# Minibinder variants against ribosomal protein uL5

The target was the bacterial large ribosomal subunit protein uL5.

Target sequence: MDKTRFGKFYEKDVVPALMQELEVKNRHAVPAFSKVVLNVGLKPGIKDAKYIEAAEKTLTLISGQKPVKTLARKSISNFKIRQGMVVGIMVTMRGRRMYDFLDKLINVTLPRIRDFRGLPTESVDERGNLSIGFREFIAFPEIQPEDTDVMHGLEVAVVTTADTREAGIALLKAAGFPFREPKKAKK

Starting binder: GEEELRKRLFSMFYKESSELYIGYPESQIEVWFNEFLEKFGMTDDEEIFYDRLLEFVHELQAQ

Structure prediction before any mutation:
Amino acid sequence: MDKTRFGKFYEKDVVPALMQELEVKNRHAVPAFSKVVLNVGLKPGIKDAKYIEAAEKTLTLISGQKPVKTLARKSISNFKIRQGMVVGIMVTMRGRRMYDFLDKLINVTLPRIRDFRGLPTESVDERGNLSIGFREFIAFPEIQPEDTDVMHGLEVAVVTTADTREAGIALLKAAGFPFREPKKAKK
Amino acid sequence: GEEELRKRLFSMFYKESSELYIGYPESQIEVWFNEFLEKFGMTDDEEIFYDRLLEFVHELQAQ
């Protein structure tokens, strides 16, 4: 059991609500958060050391962890298989760090986004995982204006144990993620 | 037993490393997994496993 504020909230408030909503009898079958992945993608063939360094700094500030590089196998090379071509910078948060990040994401970061109208349900995939793209990562409280000299994208993936979109949306809503109401063309 | 634990650990290792080393064949991931086990040994504690995996990846990328 996690000692974080958000971890306690999940156990005390989110789990019982989901058991009722999803008609789940076994607590261990209730959808849960598995990990959170932060990612900065790079265009193939771009070798911009300043961009990579900026992304590493951003992910370190936001996560408190040293990120790792995402490497792609070079199509014709067999000599340097350990080093590959850098195609992204990534950090994975589990356990306590994950719960602390989720708390800040829901209660601080998302409300600070300019013109934020809620997450579209399309952001949740068929396995119940949430993906959020950020153009302005200054919404994160760890980022100061001077830390944004190099602009790059930021993608947040919230991986869950839900196996369906509906179960994933239920978990995310119960946890406090703001979703926009569906908009349809007038009938 | 020990064979079941090894299979579970490989499954976990493969899932994580395939997201970091895109397009690499499973045979290469298996080579890295054997190197990982030679260095750190087996454990059934997932928290310890992921800490060791992160350390291994940092070392692999530093070379």
């Amino acid at each position: 059991m996690d000692k974080t504020r958000f971890g306690k909230f999940y156990e005390k408030d989110v789990v019982p609500a989901l058991m009722q909503e999803l008609e789940v009898k076994n607590r261990h079958a209730v959808p849960a958060f598995s990990k959170v992945v932060l990612n900065v993608g790079l265009k193939p063939g771009i070798k911009d050391a300043k961009y990579i360094e900026a992304a590493e700094k951003t992910l370190t500030l936001i996560s408190g962890q040293k990120p790792v590089k995402t490497l792609a196998r070079k199509s014709i090379s067999n000599f340097k298989i350990r080093q590959g071509m850098v195609v992204g910078i990534m950090v994975t948060m589990r356990g306590r760090r994950m719960y602390d990040f989720l708390d800040k994401l829901i209660n601080v970061t998302l409300p600070r986004i300019r013109d934020f109208r809620g997450l579209p349900t399309e952001s949740v995939d068929e396995r119940g995982n949430l993906s959020i793209g950020f153009r302005e990562f200054i919404a994160f409280p760890e980022i100061q204006p001077e830390d944004t000299d190099v602009m790059h994208g930021l993608e947040v993936a919230v991986v869950t144990t839900a196996d369906t979109r509906e179960a994933g949306i239920a978990l995310l809503k119960a946890a406090g993620f703001p979703f926009r109401e569906p908009k349809k063309a007038k009938k | 037993g020990e064979e079941e634990l090894r299979k579970r650990l490989f499954s976990m290792f493969y899932k994580e490393s395939s997201e970091l080393y895109i397009g690499y064949p499973e045979s290469q991931i298996e080579v890295w997994f054997n190197e990982f086990l030679e260095k750190f040994g087996m454990t059934d504690d997932e928290e310890i496993f992921y800490d060791r995996l992160l350390e291994f990846v940092h070392e692999l990328q530093a070379q």

None of these binders was made or assayed, and all structures and effects on binding are predictions.

## Helix 1, helix 2 and the C-terminus

The L20I mutant, altered at the end of binder helix 1, scored far above the starting design and became the current lead. L20 had rested against target V68 and M90. I20 kept the V68 contact and the backbone hydrogen bond to target L71, but no longer reached M90. Binder I22 also lost its contact with target T70, and binder W32 and E35 parted from target R82. These losses did not explain the gain, although a β-branched side chain may fit better beside the target strand.

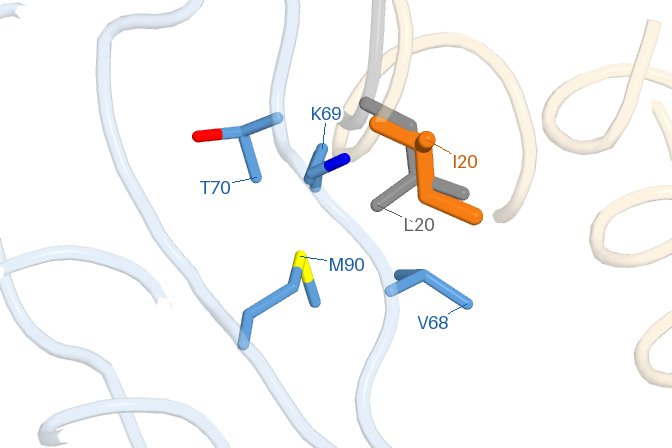
L20I beside target V68, K69, T70 and M90, with the old side chain in gray, the new one in orange and the target's residues in blue. These views use one predicted model apiece and draw its polar contacts as dashes; only those that persist from model to model count as bonds in the text.

Combining E19S in helix 1 with W32V in helix 2 gave a mutant that scored far below the current lead. Binder E19 had formed a salt bridge with target K35, and binder W32 had lain against target I81. The mutant could not be placed reliably on the target. Loss of the charge, the large aromatic ring or both may have been responsible.

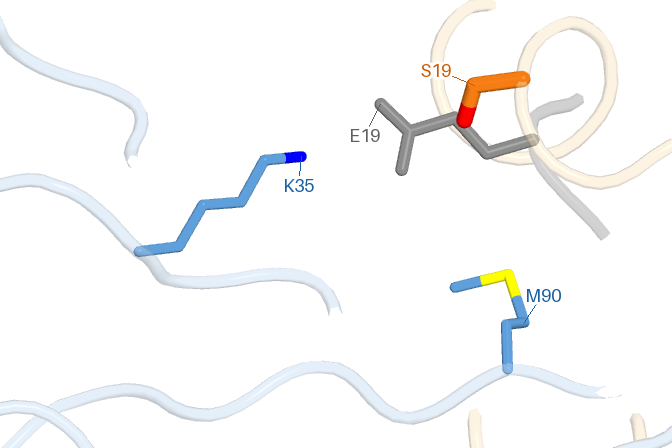
E19S with target K35 and M90.

A mutant carrying Q28M in helix 2 and Q63D at the C-terminus also scored far below the lead. Binder Q28 had made no stable contact, and Q63 had only grazed target R82. The mutant's binding geometry was uncertain, and the old contacts offered no explanation.

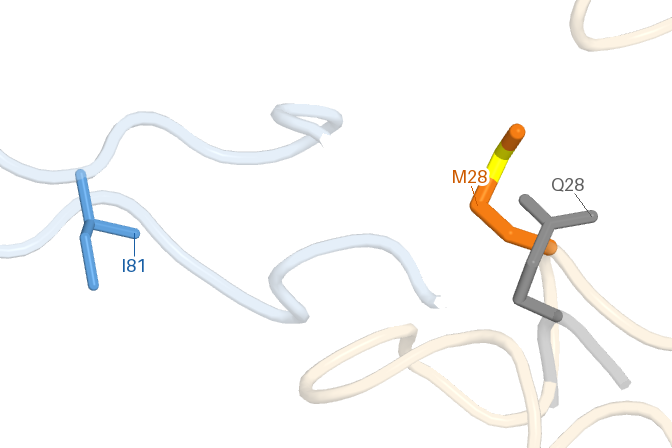
Q28M with target I81.

Q63G alone scored far below the lead as well. Glycine gave up the marginal contact with target R82, which seemed too small a change to account for the drop.

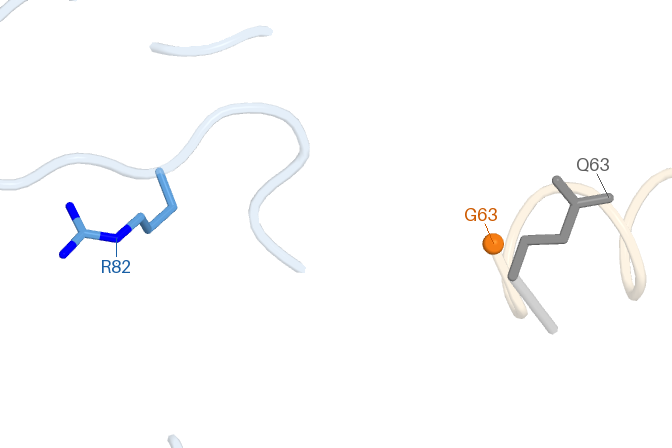
Q63G with target R82.

With K15E in helix 1 and E35Q in helix 2, the binder scored above the lead, and both swaps were carried forward. Neither position held a steady contact with the target before or after. Replacing a positive charge with a negative one may have suited the basic patch of target K35 and R94, which helix 1 faced, but the effects of the two swaps were not separated.

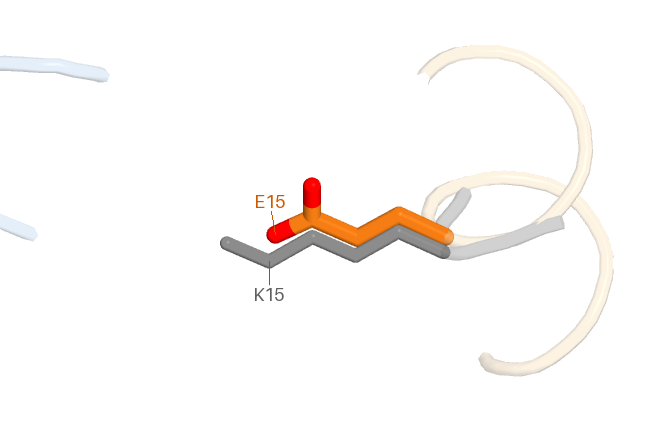
K15E, with no target residue near enough to be drawn.

The neighboring helix 1 swaps E16D and S17M together scored above that design, and this mutant became the current lead. Binder E16 had formed salt bridges with target K35 and R94. The shorter D16 kept only the bridge to R94, while binder E15 now paired with K35. Position 17 made no lasting contact as either serine or methionine. Sharing the basic patch between adjacent acids may have helped, though a contribution from M17 could not be excluded.

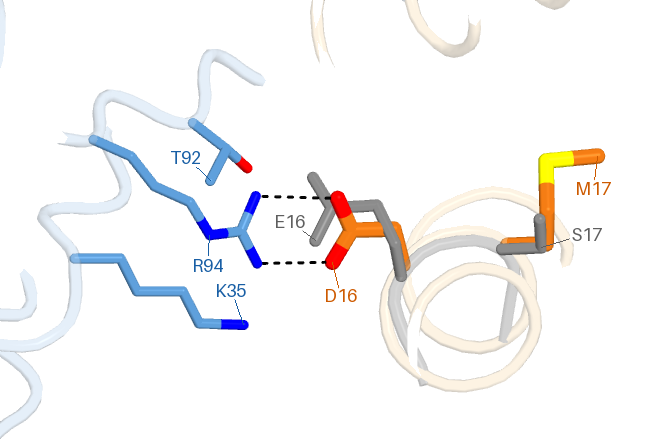
E16D and S17M with target K35, T92 and R94.

## Helix 3 at the target's K66 loop

H58Y scored about level with the lead and was not retained. Like histidine, tyrosine lay against target K66 and hydrogen-bonded to its backbone. It also reached target V68, and binder L54 met target Q65. Either ring appeared to serve here, and the extra packing brought no predicted benefit.

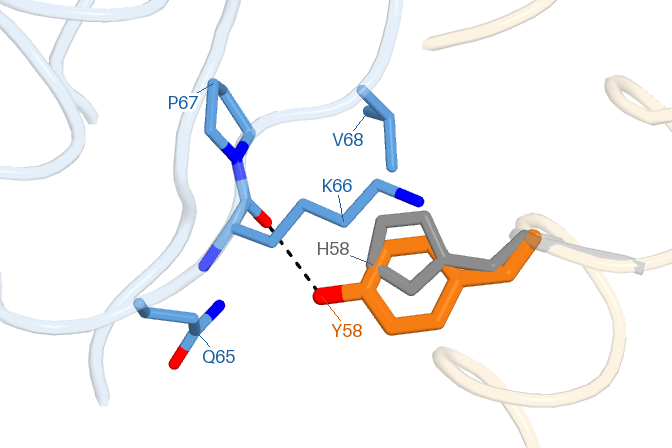
H58Y with target Q65, K66, P67 and V68.

## Helix 1 at the basic patch and target V68

The charge reversal D16K scored far below the lead. Aspartate had paired with target R94, whereas the lysine mutant had no dependable modelled placement. A positive side chain facing target R94 and K35 would be expected to turn attraction into repulsion.

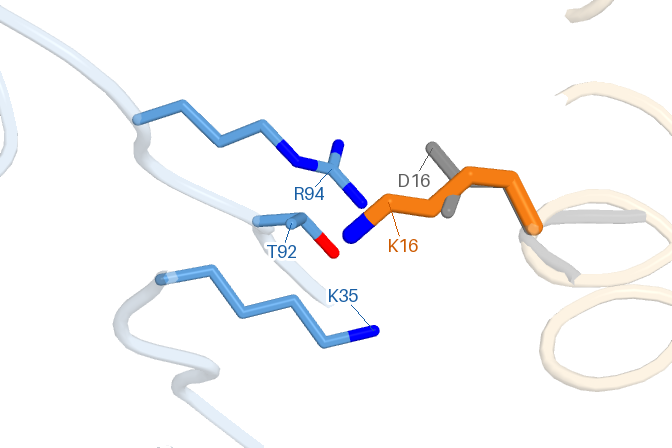
D16K laid onto the earlier design's pose, with target K35, T92 and R94.

E15Y left the binder scoring about the same, and the lead was unchanged. In the lead, binder E15 bridged to target R94 as well as K35. Tyrosine lost both salt bridges but leaned on K35, so packing may have offset the missing charge, or the bridges may have contributed little.

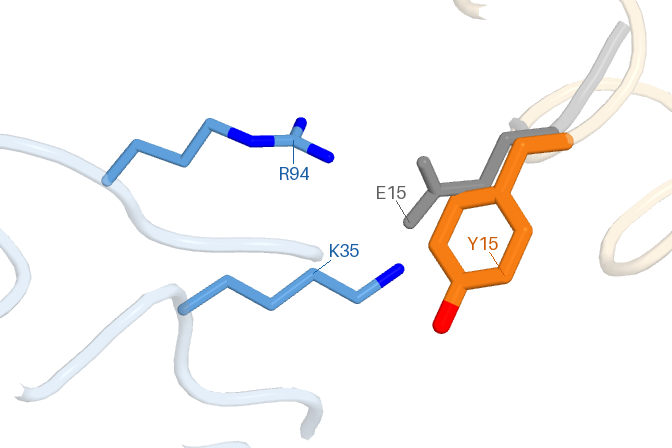
E15Y with target K35 and R94.

Shortening the same side chain with E15D gave a mutant on a par with the lead, and E15 stayed. Aspartate kept the negative charge but made no persistent target contact. Together with the tyrosine mutant, this suggested that direct salt bridges from position 15 were dispensable.

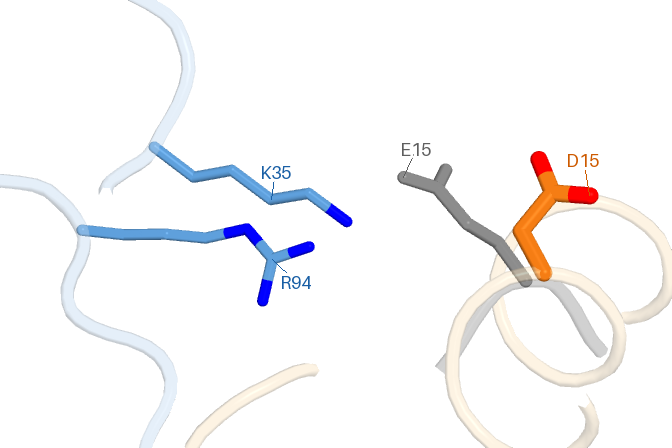
E15D with target K35 and R94.

Restoring two starting residues with E15K and I20L produced a mutant that scored below the lead. Binder K15 lost the bridges to target K35 and R94. L20 kept its contacts with target V68 and L71 and regained M90, while binder I22 again touched target T70. The decline agreed with the earlier advantage of isoleucine over leucine, although lysine near the basic patch may have added to it.

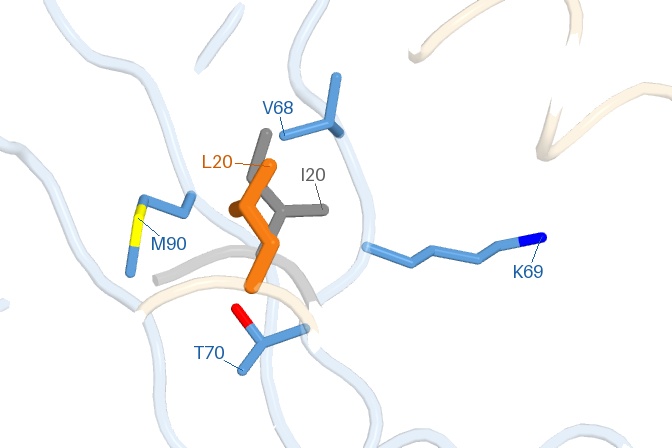
I20L with target V68, K69, T70 and M90.

I20V roughly matched the lead, which kept its isoleucine. Valine preserved both the packing against target V68 and the backbone hydrogen bond to target L71. Isoleucine and valine branch at the β-carbon and leucine does not, so shape seemed to matter more than size at this position.

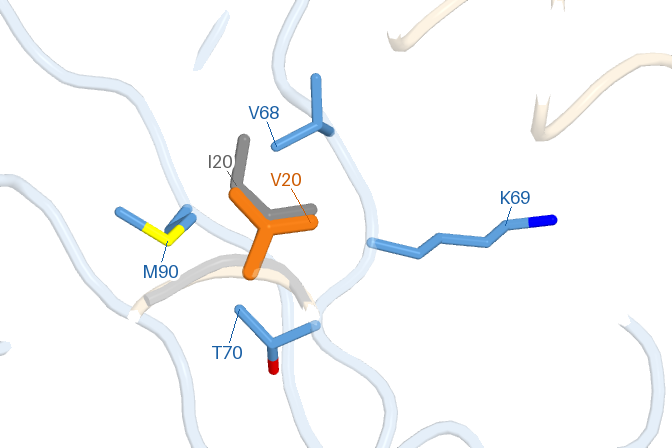
I20V with target V68, K69, T70 and M90.

The double reversal E15R and E19R scored far below the lead. The salt bridges from binder E15 to target K35 and R94, and from binder E19 to K35, disappeared. The binder shifted, leaving its R15 just brushing target S77, its R19 without a stable partner and its P25 away from target R73. Repulsion from the basic patch was a plausible cause, as with D16K.

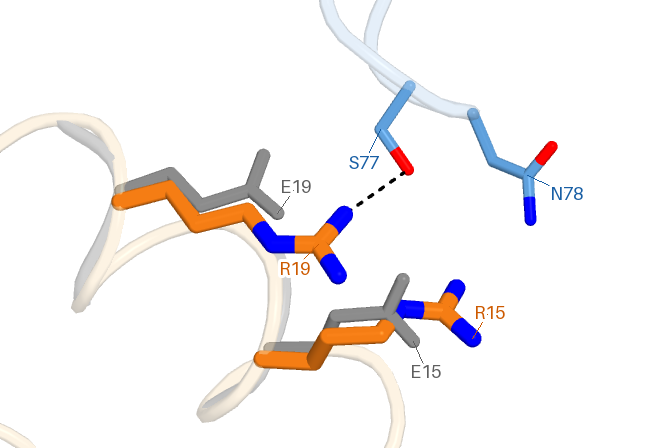
E19R and E15R with target S77 and N78, the old binder laid onto the new pose.

## Helix 3 and the binder loop along target K69 and L71

In helix 3, Q61W scored below the lead. Glutamine had rested on target K69 and hydrogen-bonded to its backbone. Tryptophan spread across target K69, L71 and V86, and binder E19 gained a contact with target M90. However, the bond to K69 was lost, as was the one from binder H58 to the backbone of target K66. The added nonpolar contact apparently did not make up for these hydrogen bonds.

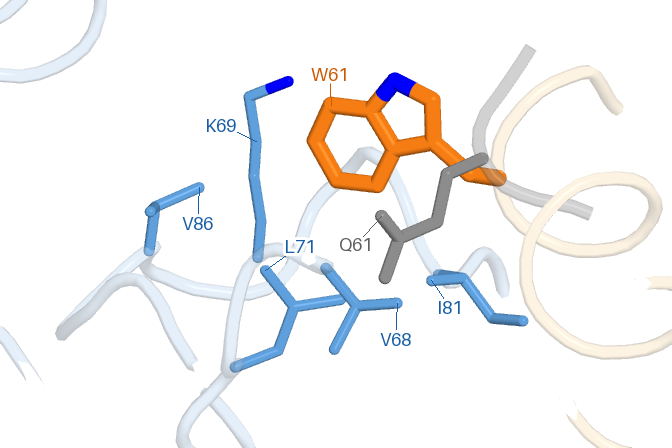
Q61W with target V68, K69, L71, I81 and V86.

Pairing Y21L, in the loop after helix 1, with Q61D put the binder far below the lead. Leucine still lay against target L71, as tyrosine had. D61 lost the backbone hydrogen bond and scarcely reached target K69. Aspartate is shorter than glutamine and lacks its amide donor, which could explain the drop, but loss of the Y21 ring may also have mattered.

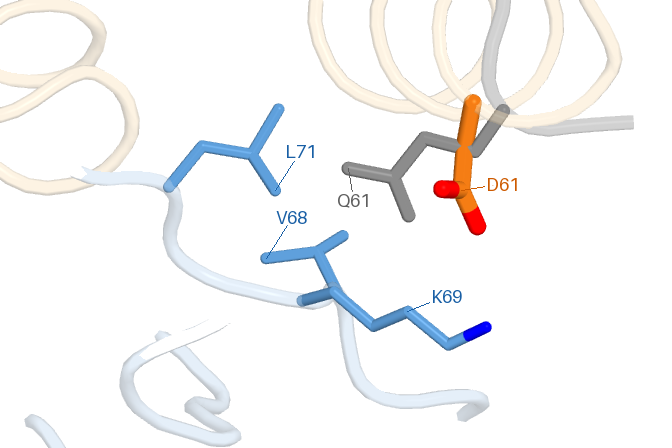
Q61D with target V68, K69 and L71.

The helix 3 mutant with H58E and Q61L likewise scored far below the lead. Binder E58 formed a salt bridge with target K66 and binder L61 met target I81, but neither kept its hydrogen bond to the target backbone. The binder moved, bringing its E19, E46 and E47 to target M90, R94 and R96, respectively. Its P25, Y50 and V57 left target R73, R94 and V68. The new contacts seemed a poor substitute for the original arrangement, though neither swap could be blamed alone.

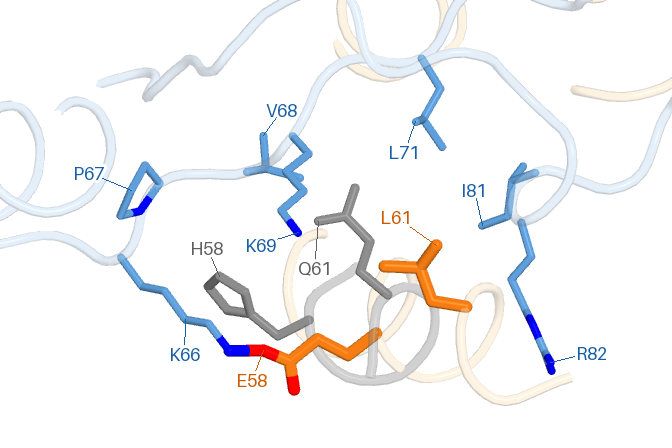
Q61L and H58E with target K66, V68, K69, L71 and I81 among the residues drawn.

## The interface as a whole

The best design overall carried K15E, E16D, S17M, L20I and E35Q. It scored far above the start, and its interface was predicted with confidence.

Final binder: GEEELRKRLFSMFYEDMSEIYIGYPESQIEVWFNQFLEKFGMTDDEEIFYDRLLEFVHELQAQ

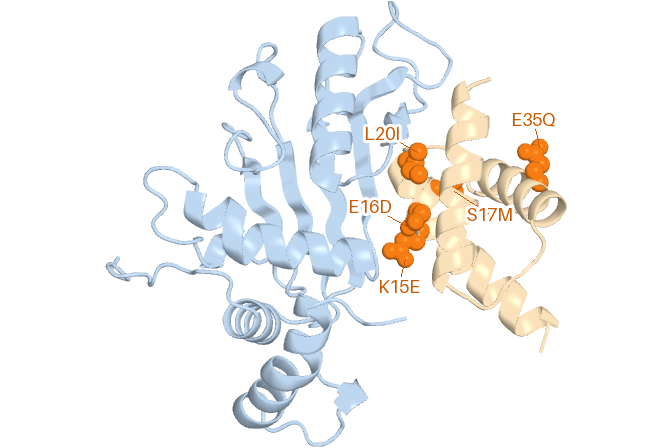
The whole final complex, with the target in pale blue, the binder in pale orange and the side chains that differ from the start as orange spheres.

The predictions favored an acidic face on binder helix 1, with D16 opposite target R94 and E19 opposite target K35. Position 15 accepted glutamate, aspartate or tyrosine. At binder position 20, they favored a β-branched nonpolar residue, isoleucine or valine, against target V68. In the final model, the backbones of binder I20 and I22 hydrogen-bonded to target L71, and I22 also to R73. Binder Y21, Y24, P25, Y50 and V57 supplied the surrounding packing, although none was varied alone.

On helix 3, the predictions favored side chains able to hydrogen-bond to the target backbone: histidine or tyrosine at binder position 58 for target K66, and glutamine at 61 for target K69. They also favored keeping binder Q63, for reasons the contacts did not reveal. They disfavored mutants that introduced positive charge at binder positions 15, 16 or 19, put leucine at 20, or exchanged the amide of Q61 for a nonpolar or acidic side chain.